# Designing a nanobody against the phosphocarrier protein HPr

The target is the phosphocarrier protein HPr from a Planctomycetota bacterium: MPRIERSVTISNKMGLHARPSTAIAGAAGNFSSQVWLEKEGLSVDAKSVLELLMLAAECGSTVTISAEGDDAEAAVDAIVSLIESRFGELDVDV

The starting nanobody, numbered sequentially rather than by an antibody scheme: QVQLQESGGGLVQAGGSLRLSCAASGNSRDLSLLGWYRQAPGKEREFVAAILTNGRSNYADSVKGRFTISRDNAKNTVYLQMNSLKPEDTAVYYCASMILDYWGQGTQVTVSS

Modelled complex:
Amino acid sequence: MPRIERSVTISNKMGLHARPSTAIAGAAGNFSSQVWLEKEGLSVDAKSVLELLMLAAECGSTVTISAEGDDAEAAVDAIVSLIESRFGELDVDV
Amino acid sequence: QVQLQESGGGLVQAGGSLRLSCAASGNSRDLSLLGWYRQAPGKEREFVAAILTNGRSNYADSVKGRFTISRDNAKNTVYLQMNSLKPEDTAVYYCASMILDYWGQGTQVTVSS
């Protein structure tokens, strides 16, 4: 079964802390495909908030999103878009 | 309510070892993923290691092979064994509940050359 993969760099300042991880799990949960995130050789279930937190992807980290199933491409697109939108977080350094 | 208390920091020569402890209390969900972060003066806090209740763990690349995280679920205590310490490891080390984004007060580790 083909596996869809795409890499993206975490660019929100706080990285994949509790709120972004919850958002990813929620978005991934909308799809029937299996979805994973991988960083530095560790692969975690993208539908699990605890596993996403354990990945501990910080700002500047490159993560690979992969999915397998009937809606795999849509699932990967959704997760990539969410990460690229920086989870709606504002950079309020001011 | 979660409480995290770090201990075991101190001054050590480069190449030496330290073991940090974190006494944790709280409900089982809030303690399900515990970890260590560190912050050197003038730098942002960075991830060091994390461990789930079932023992599955993750490490920052900069400490892989030198640091080992472990936990004793009966005592709700998490440990960080730090070997082959380098001056770059000098920082305040914080125990964390990662599900809560909550840290303890921290313990200072200073590695002299």
């Amino acid at each position: 079964m083909p596996r869809i993969e795409r890499s993206v760099t975490i660019s929100n300042k706080m990285g994949l802390h509790a709120r972004p991880s919850t958002a990813i799990a929620g978005a991934a949960g909308n799809f029937s495909s299996q979805v994973w995130l991988e960083k530095e050789g560790l692969s975690v279930d993208a539908k699990s908030v605890l596993e996403l937190l354990m990945l501990a992807a910080e700002c500047g980290s490159t993560v690979t999103i992969s999915a397998e199933g009937d809606d795999a491409e849509a699932a990967v697109d959704a997760i990539v878009s969410l990460i690229e939108s920086r989870f709606g977080e504002l950079d309020v350094d001011v | 309510q979660v409480q995290l208390q770090e201990s075991g920091g101190g001054l050590v020569q480069a190449g030496g070892s330290l073991r940090l402890s974190c006494a944790a209390s709280g409900n089982s969900r809030d303690l399900s993923l515990l970890g260590w972060y560190r912050q050197a003066p003038g730098k942002e806090r960075e991830f060091v290691a994390a461990i789930l209740t079932n023992g599955r763990s993750n490490y920052a690349d900069s400490v892989k092979g030198r640091f080992t995280i472990s936990r004793d679920n009966a005592k709700n205590t998490v440990y960080l064994q730090m070997n082959s310490l380098k001056p770059e490891d000098t920082a305040v080390y914080y125990c964390a509940s990662m599900i809560l984004d909550y840290w303890g007060q921290g313990t200072q580790v200073t590695v002299s050359s």

All structures and outcomes here come from comparing computed models of the complex, and none is measured.

## Trial 1: S32W/M98W

Problem: What happens when S32W/M98W puts tryptophans into the binder's CDR1 and CDR3?

Solution: The variant is predicted to bind far worse than the starting design, which remains the incumbent. Binder S32 originally rests against target L50, while M98 only grazes target A18, L53 and A56. The variant has no reliable placement, so its contacts are unknown. One or both large rings may not fit.

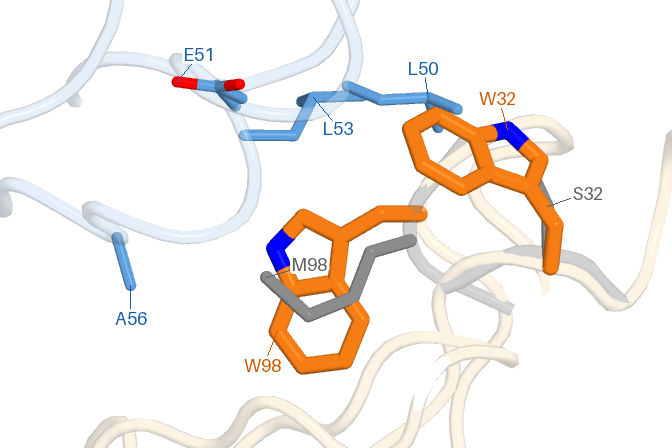
S32W/M98W laid onto the earlier pose near target L50, E51, L53 and A56, with old side chains gray, new ones orange and target residues blue. Throughout, dashed lines are the polar contacts of just the one model drawn; only those that persist from model to model count as bonds in the text.

## Trial 2: L52Y/Y59R

Problem: How does the binder respond to L52Y/Y59R, both in CDR2?

Solution: It is predicted to bind far worse. In the incumbent, L52 makes a nonpolar contact with target M54, and Y59 has no lasting partner. No dependable complex emerges after the mutations. Tyrosine may be too bulky beside the methionine, although the new arginine could also be responsible.

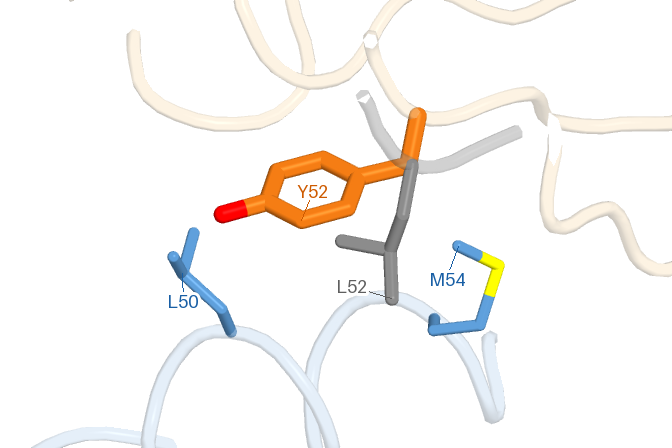
L52Y beside target L50 and M54.

## Trial 3: L52Q/I99F

Problem: What does L52Q/I99F do, with an amide in CDR2 and an aromatic ring in CDR3?

Solution: Predicted binding is much worse. Binder L52 and I99 lie against target M54 and L53, respectively, and replacing them leaves the pose uncertain. Glutamine plausibly weakens a hydrophobic contact, while phenylalanine keeps the nonpolar character but changes the shape.

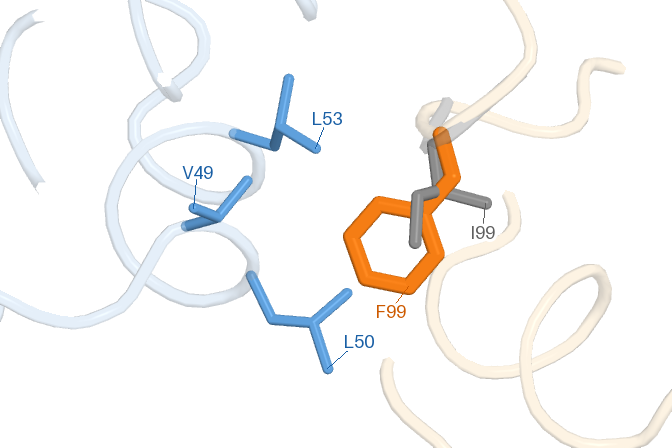
I99F laid onto the earlier pose near target V49, L50 and L53.

## Trial 4: S32R/Y59F

Problem: How does S32R/Y59F fare, adding a charge to CDR1 and removing a hydroxyl from CDR2?

Solution: This variant is predicted to bind better and becomes the incumbent. Binder R32 leans on target L50 as the serine did, and F59, like the tyrosine, has no consistent contact. Elsewhere, binder I99 loses its packing against target L53. Arginine's long aliphatic stem may cover a leucine more fully than serine can, but the contacts do not clearly explain the gain. Both mutations carry forward.

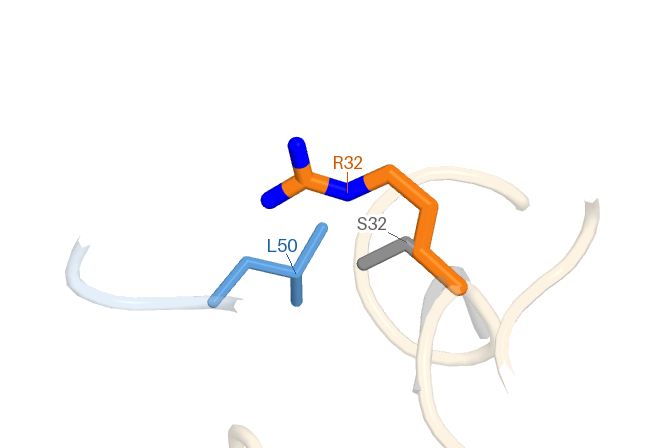
S32R next to target L50.

## Trial 5: I99W/D101S

Problem: What follows from I99W/D101S, which enlarges one CDR3 side chain and neutralizes another?

Solution: The design is predicted to bind far worse than the new incumbent. There, binder I99 sits against target L50, and D101 lightly brushes target H17 and A18. The variant cannot be placed with confidence. Crowding by tryptophan is one possible cause, and losing the carboxylate near the histidine is another.

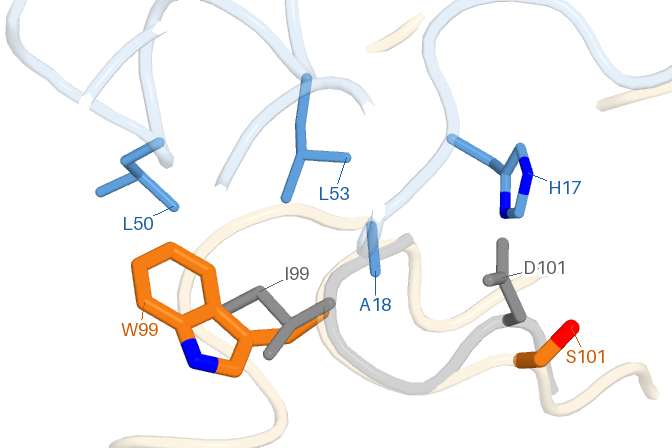
I99W/D101S laid onto the earlier pose near target H17, A18, L50 and L53.

## Trial 6: L33V/M98R

Problem: What is the effect of L33V/M98R, with a shorter side chain in CDR1 and an arginine in CDR3?

Solution: The pair is predicted to bind better, and both mutations join the incumbent. Binder V33 keeps the leucine's contacts with target L53 and M54 and adds L50. Where M98 only skimmed target L53 and A56, R98 packs against L53 and hydrogen-bonds to the backbones of L16 and L53. Binder A50 and N58 also gain packing against target M54.

Arginine seems suited to this spot because its stem can cover a leucine while its tip donates hydrogen bonds. The compact valine may let the target helix sit closer, though neither mutation is tested alone.

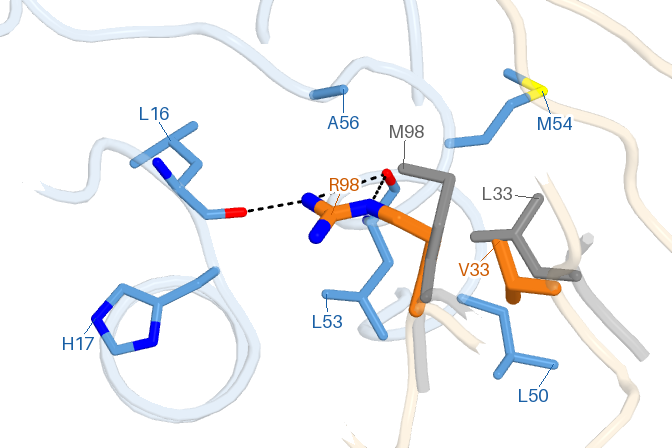
L33V/M98R among target L16, H17, L50, L53, M54 and A56.

## Trial 7: S28T/I99N

Problem: How does the design change with S28T/I99N, adding a methyl group in CDR1 and an amide in CDR3?

Solution: It is predicted to bind far worse, and it adopts a different pose. Binder position 28 has no stable contact as either serine or threonine. I99 rests on target L50, whereas N99 finds no regular partner, so losing that hydrophobic contact is the likelier explanation.

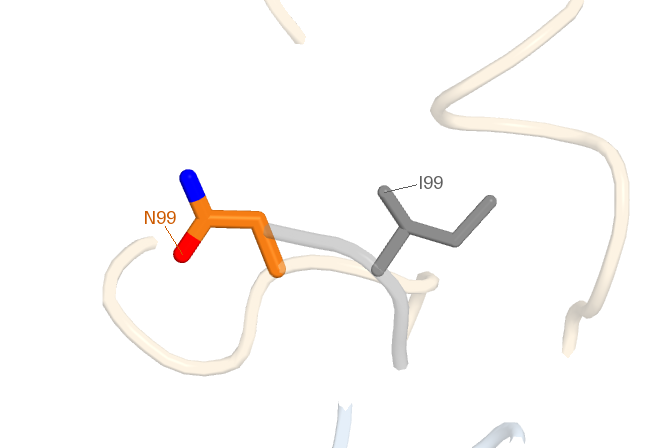
I99N with the old binder laid onto the new pose and no target residue close enough to draw.

## Trial 8: N58R/F59Y

Problem: What comes of N58R/F59Y, which introduces an arginine and restores the original tyrosine in CDR2?

Solution: Much worse binding is predicted. Binder N58 packs against target L42 and M54 and hydrogen-bonds to the backbones of M54 and L55, while F59 just reaches target E40. The variant has no trustworthy pose. Backbone hydrogen bonds demand precise distances, which the much longer arginine probably cannot reproduce, although the restored hydroxyl may contribute too.

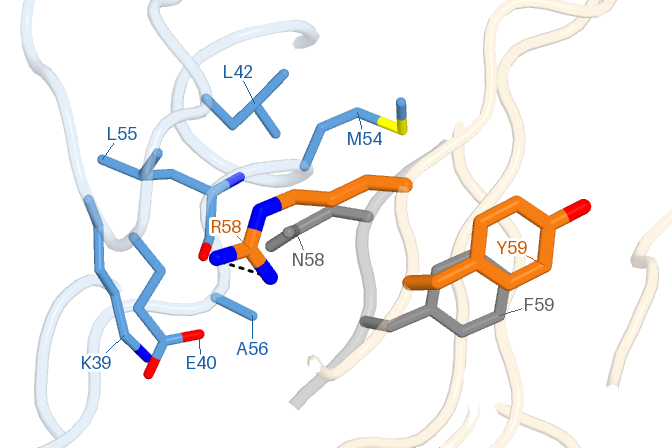
N58R/F59Y near target E40, L42, M54 and L55.

## Trial 9: L52I/N58E

Problem: What does L52I/N58E do, moving a branch point and adding an acid within CDR2?

Solution: The variant is predicted to bind far worse. Binder L52 now touches both target L50 and M54, and N58 holds the target backbone at M54 and L55. No convincing arrangement is found for their replacements. Unlike asparagine, a charged glutamate side chain cannot donate a hydrogen bond, which may matter here. Isoleucine could also pack differently.

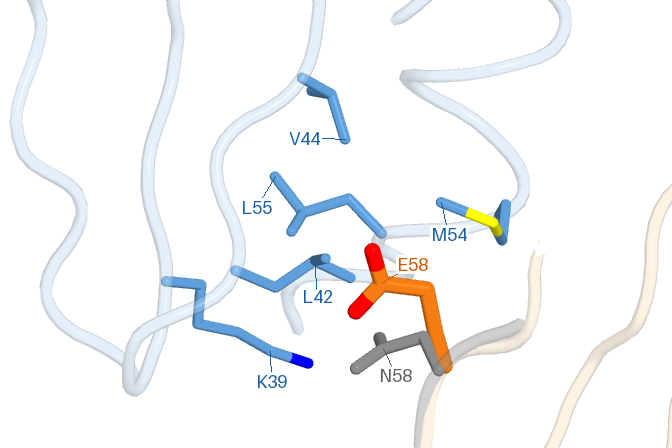
N58E laid onto the earlier pose near target K39, L42, V44, M54 and L55.

## Trial 10: V33K/R56S

Problem: How does V33K/R56S fare, adding a positive charge to CDR1 and taking one from CDR2?

Solution: Binding is predicted to be far worse. Binder V33 nestles among target L50, L53 and M54. Binder R56 forms a salt bridge with target E51, hydrogen-bonds to the S43 backbone and lies along M54. The new pose is unresolved, but either change could be costly: lysine brings charge to a hydrophobic patch, and serine lacks arginine's reach and charge.

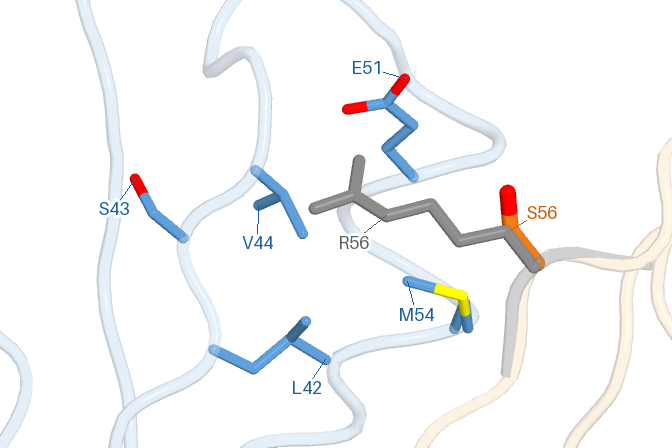
R56S laid onto the earlier pose near target S43, E51 and M54.

## Trial 11: V33Q/R98G

Problem: What happens with V33Q/R98G, placing glutamine in CDR1 and glycine in CDR3?

Solution: This design is predicted to bind much worse, with no well-defined pose. Glycine removes the side chain with which binder R98 reaches target L16 and L53, and it may loosen the loop. Glutamine offers a polar group where valine meets target L50, L53 and M54. The two effects cannot be separated.

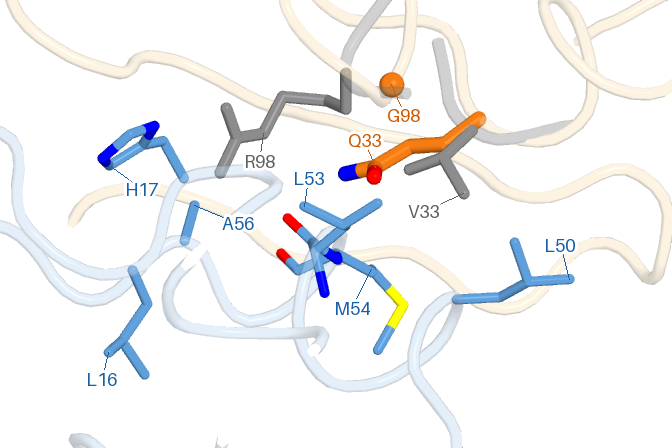
V33Q/R98G laid onto the earlier pose near target L16, L50, L53 and M54.

## Trial 12: L52Y/S57R

Problem: What results when L52Y/S57R enlarges two CDR2 side chains?

Solution: The prediction is far worse binding. In the incumbent, L52 covers target L50 and M54, while S57 makes only glancing contact with target L42 and M54. The variant's placement is uncertain. L52Y has now fared poorly with two different partners, which suggests, without proving, that tyrosine fits badly here.

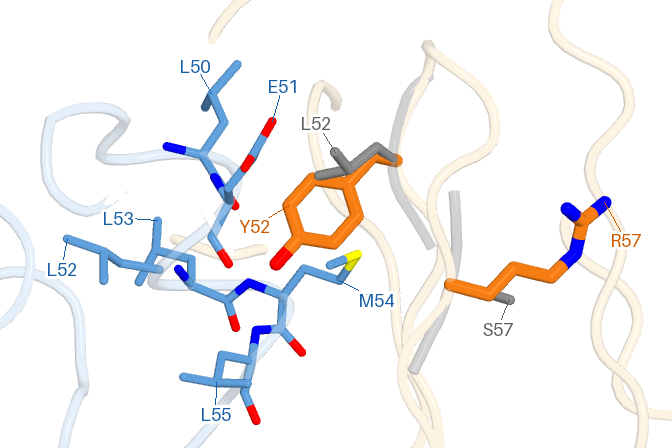
L52Y/S57R laid onto the earlier pose near target L50, E51, M54 and L55.

## Trial 13: R98Y/I99V

Problem: How does the binder respond to R98Y/I99V at neighboring CDR3 positions?

Solution: It is predicted to bind far worse. Binder R98 hydrogen-bonds to the target backbone at L16 and L53, and I99 contacts target L50. The variant yields no reliable contacts to compare. A rigid tyrosine is unlikely to mimic arginine's flexible reach and multiple donors, and valine may fall short of the leucine.

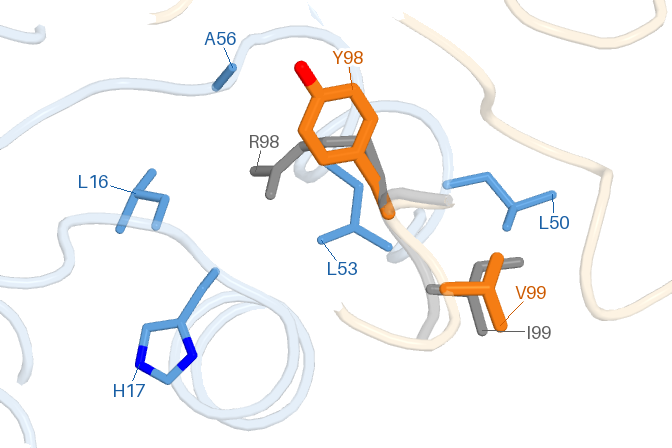
R98Y/I99V laid onto the earlier pose near target L16, H17, L50 and L53.

## Trial 14: V33A/R56K

Problem: What is the effect of V33A/R56K, which keeps the CDR1 site nonpolar and the CDR2 site positive?

Solution: Far worse binding is predicted, and no clear pose emerges. Alanine offers less surface than valine to target L50, L53 and M54. Lysine could in principle pair with target E51, but may not also reach the S43 backbone as binder R56 does. Preserving chemical class appears insufficient at one or both positions.

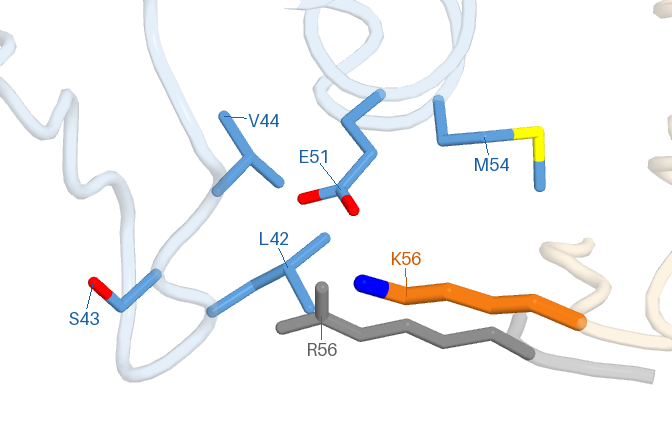
R56K near target L42, S43, V44, E51 and M54.

## Trial 15: S57G/I99F

Problem: What follows from S57G/I99F, with glycine in CDR2 and phenylalanine in CDR3?

Solution: The variant is predicted to bind much worse, and it docks differently. Binder S57 grazes target L42 and M54, while G57 grazes only M54. Position 99 leaves target L50 and settles against D45, K47 and S48. These new contacts belong to another pose, so they do not simply add to the old interface. As in trials 3 and 5, an aromatic ring at 99 may fit poorly, though glycine could also unsettle CDR2.

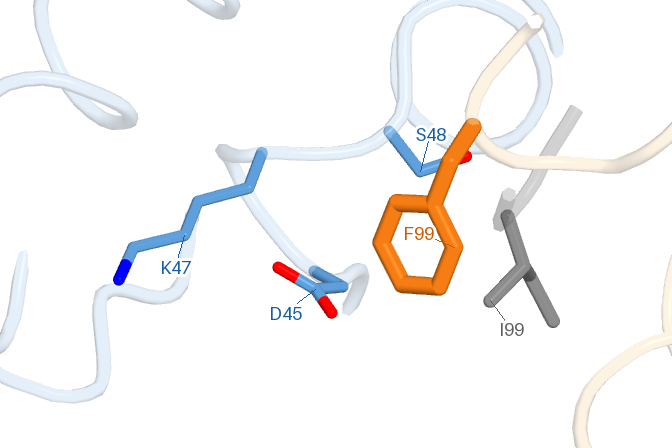
I99F near target D45, K47 and S48, with the old binder laid onto the new pose.

## Trial 16: A50V/R98K

Problem: How does A50V/R98K fare, enlarging a CDR2 residue and exchanging basic residues in CDR3?

Solution: It is predicted to bind worse. Binder V50 still touches target M54, and K98 still lies against target L53, but the arginine's hydrogen bonds to the L16 and L53 backbones disappear. Binder V33 and N58 also lose their packing against target M54, and framework F47 loses its backbone hydrogen bond to target E58. Charge alone seems not to replace arginine, and the larger valine may nudge the methionine away from its other partners.

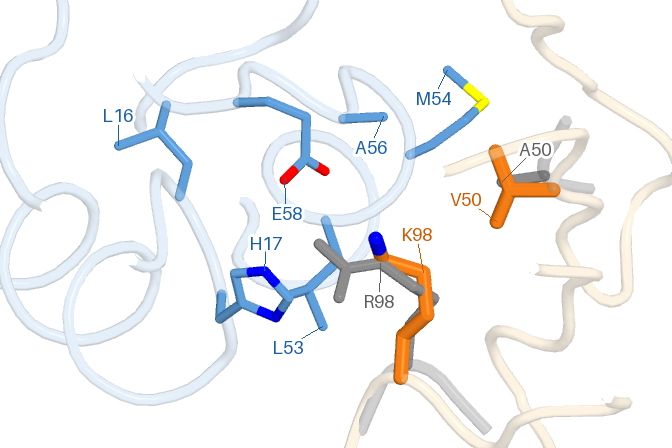
A50V/R98K near target L16, L53, M54 and E58.

## Trial 17: R32N/F59Y

Problem: What does R32N/F59Y do, placing an amide in CDR1 and returning the hydroxyl to CDR2?

Solution: The design is predicted to bind far worse. Binder R32 rests on target L50, whereas N32 merely brushes E51. F59 has a faint contact with target E40, and Y59 has no steady one. Lost coverage of the leucine is a plausible cause, but positions 32 and 59 change together, as in trial 4, so their roles stay entangled.

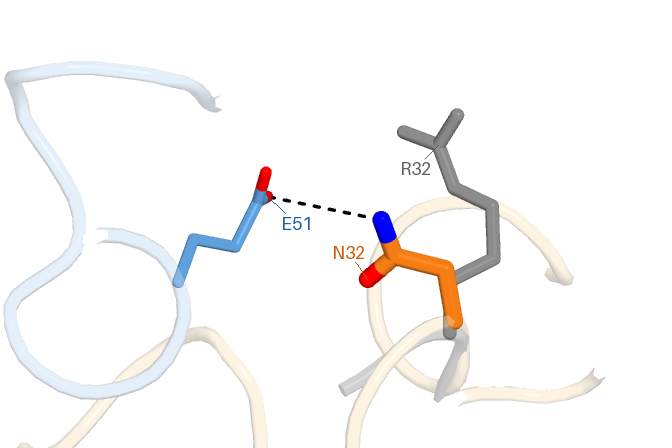
R32N near target E51, with the old binder laid onto the new pose.

## What the target wants from a binder

The best design comes from trial 6, carries S32R/L33V/Y59F/M98R and is predicted to bind far better than the starting nanobody.

Its sequence: QVQLQESGGGLVQAGGSLRLSCAASGNSRDLRVLGWYRQAPGKEREFVAAILTNGRSNFADSVKGRFTISRDNAKNTVYLQMNSLKPEDTAVYYCASRILDYWGQGTQVTVSS

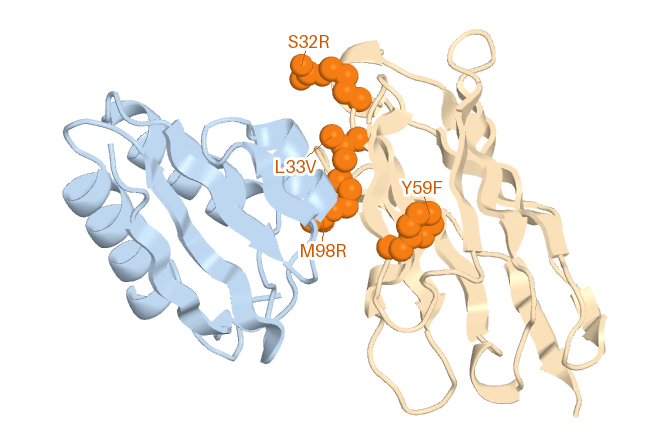
The whole final complex, with the target pale blue, the binder pale orange and the side chains of S32R/L33V/Y59F/M98R as orange spheres.

The predictions favor aliphatic packing over the target's helical patch of L50, L53 and M54. Binder V33, A50, L52 and I99 supply it, with R32 also lying against target L50. F59 accompanies R32, though it has no clear interface role.

Around this patch, they favor polar side chains able to reach the target backbone: binder N58 to target M54 and L55, R98 to L16 and L53, and R56 to S43, along with its salt bridge to E51. Further modelled hydrogen bonds join binder F47, K64 and D101 to target E58, E40 and H17, respectively.

Because every trial pairs two mutations, lessons about single positions are inferences. With that caution, the predictions favor keeping R32, R56, N58 and R98, even over lysine at 56 or 98. They also favor avoiding aromatic or polar replacements at 52 and 99, aromatic rings at 98, and polar, charged or very small side chains at 33.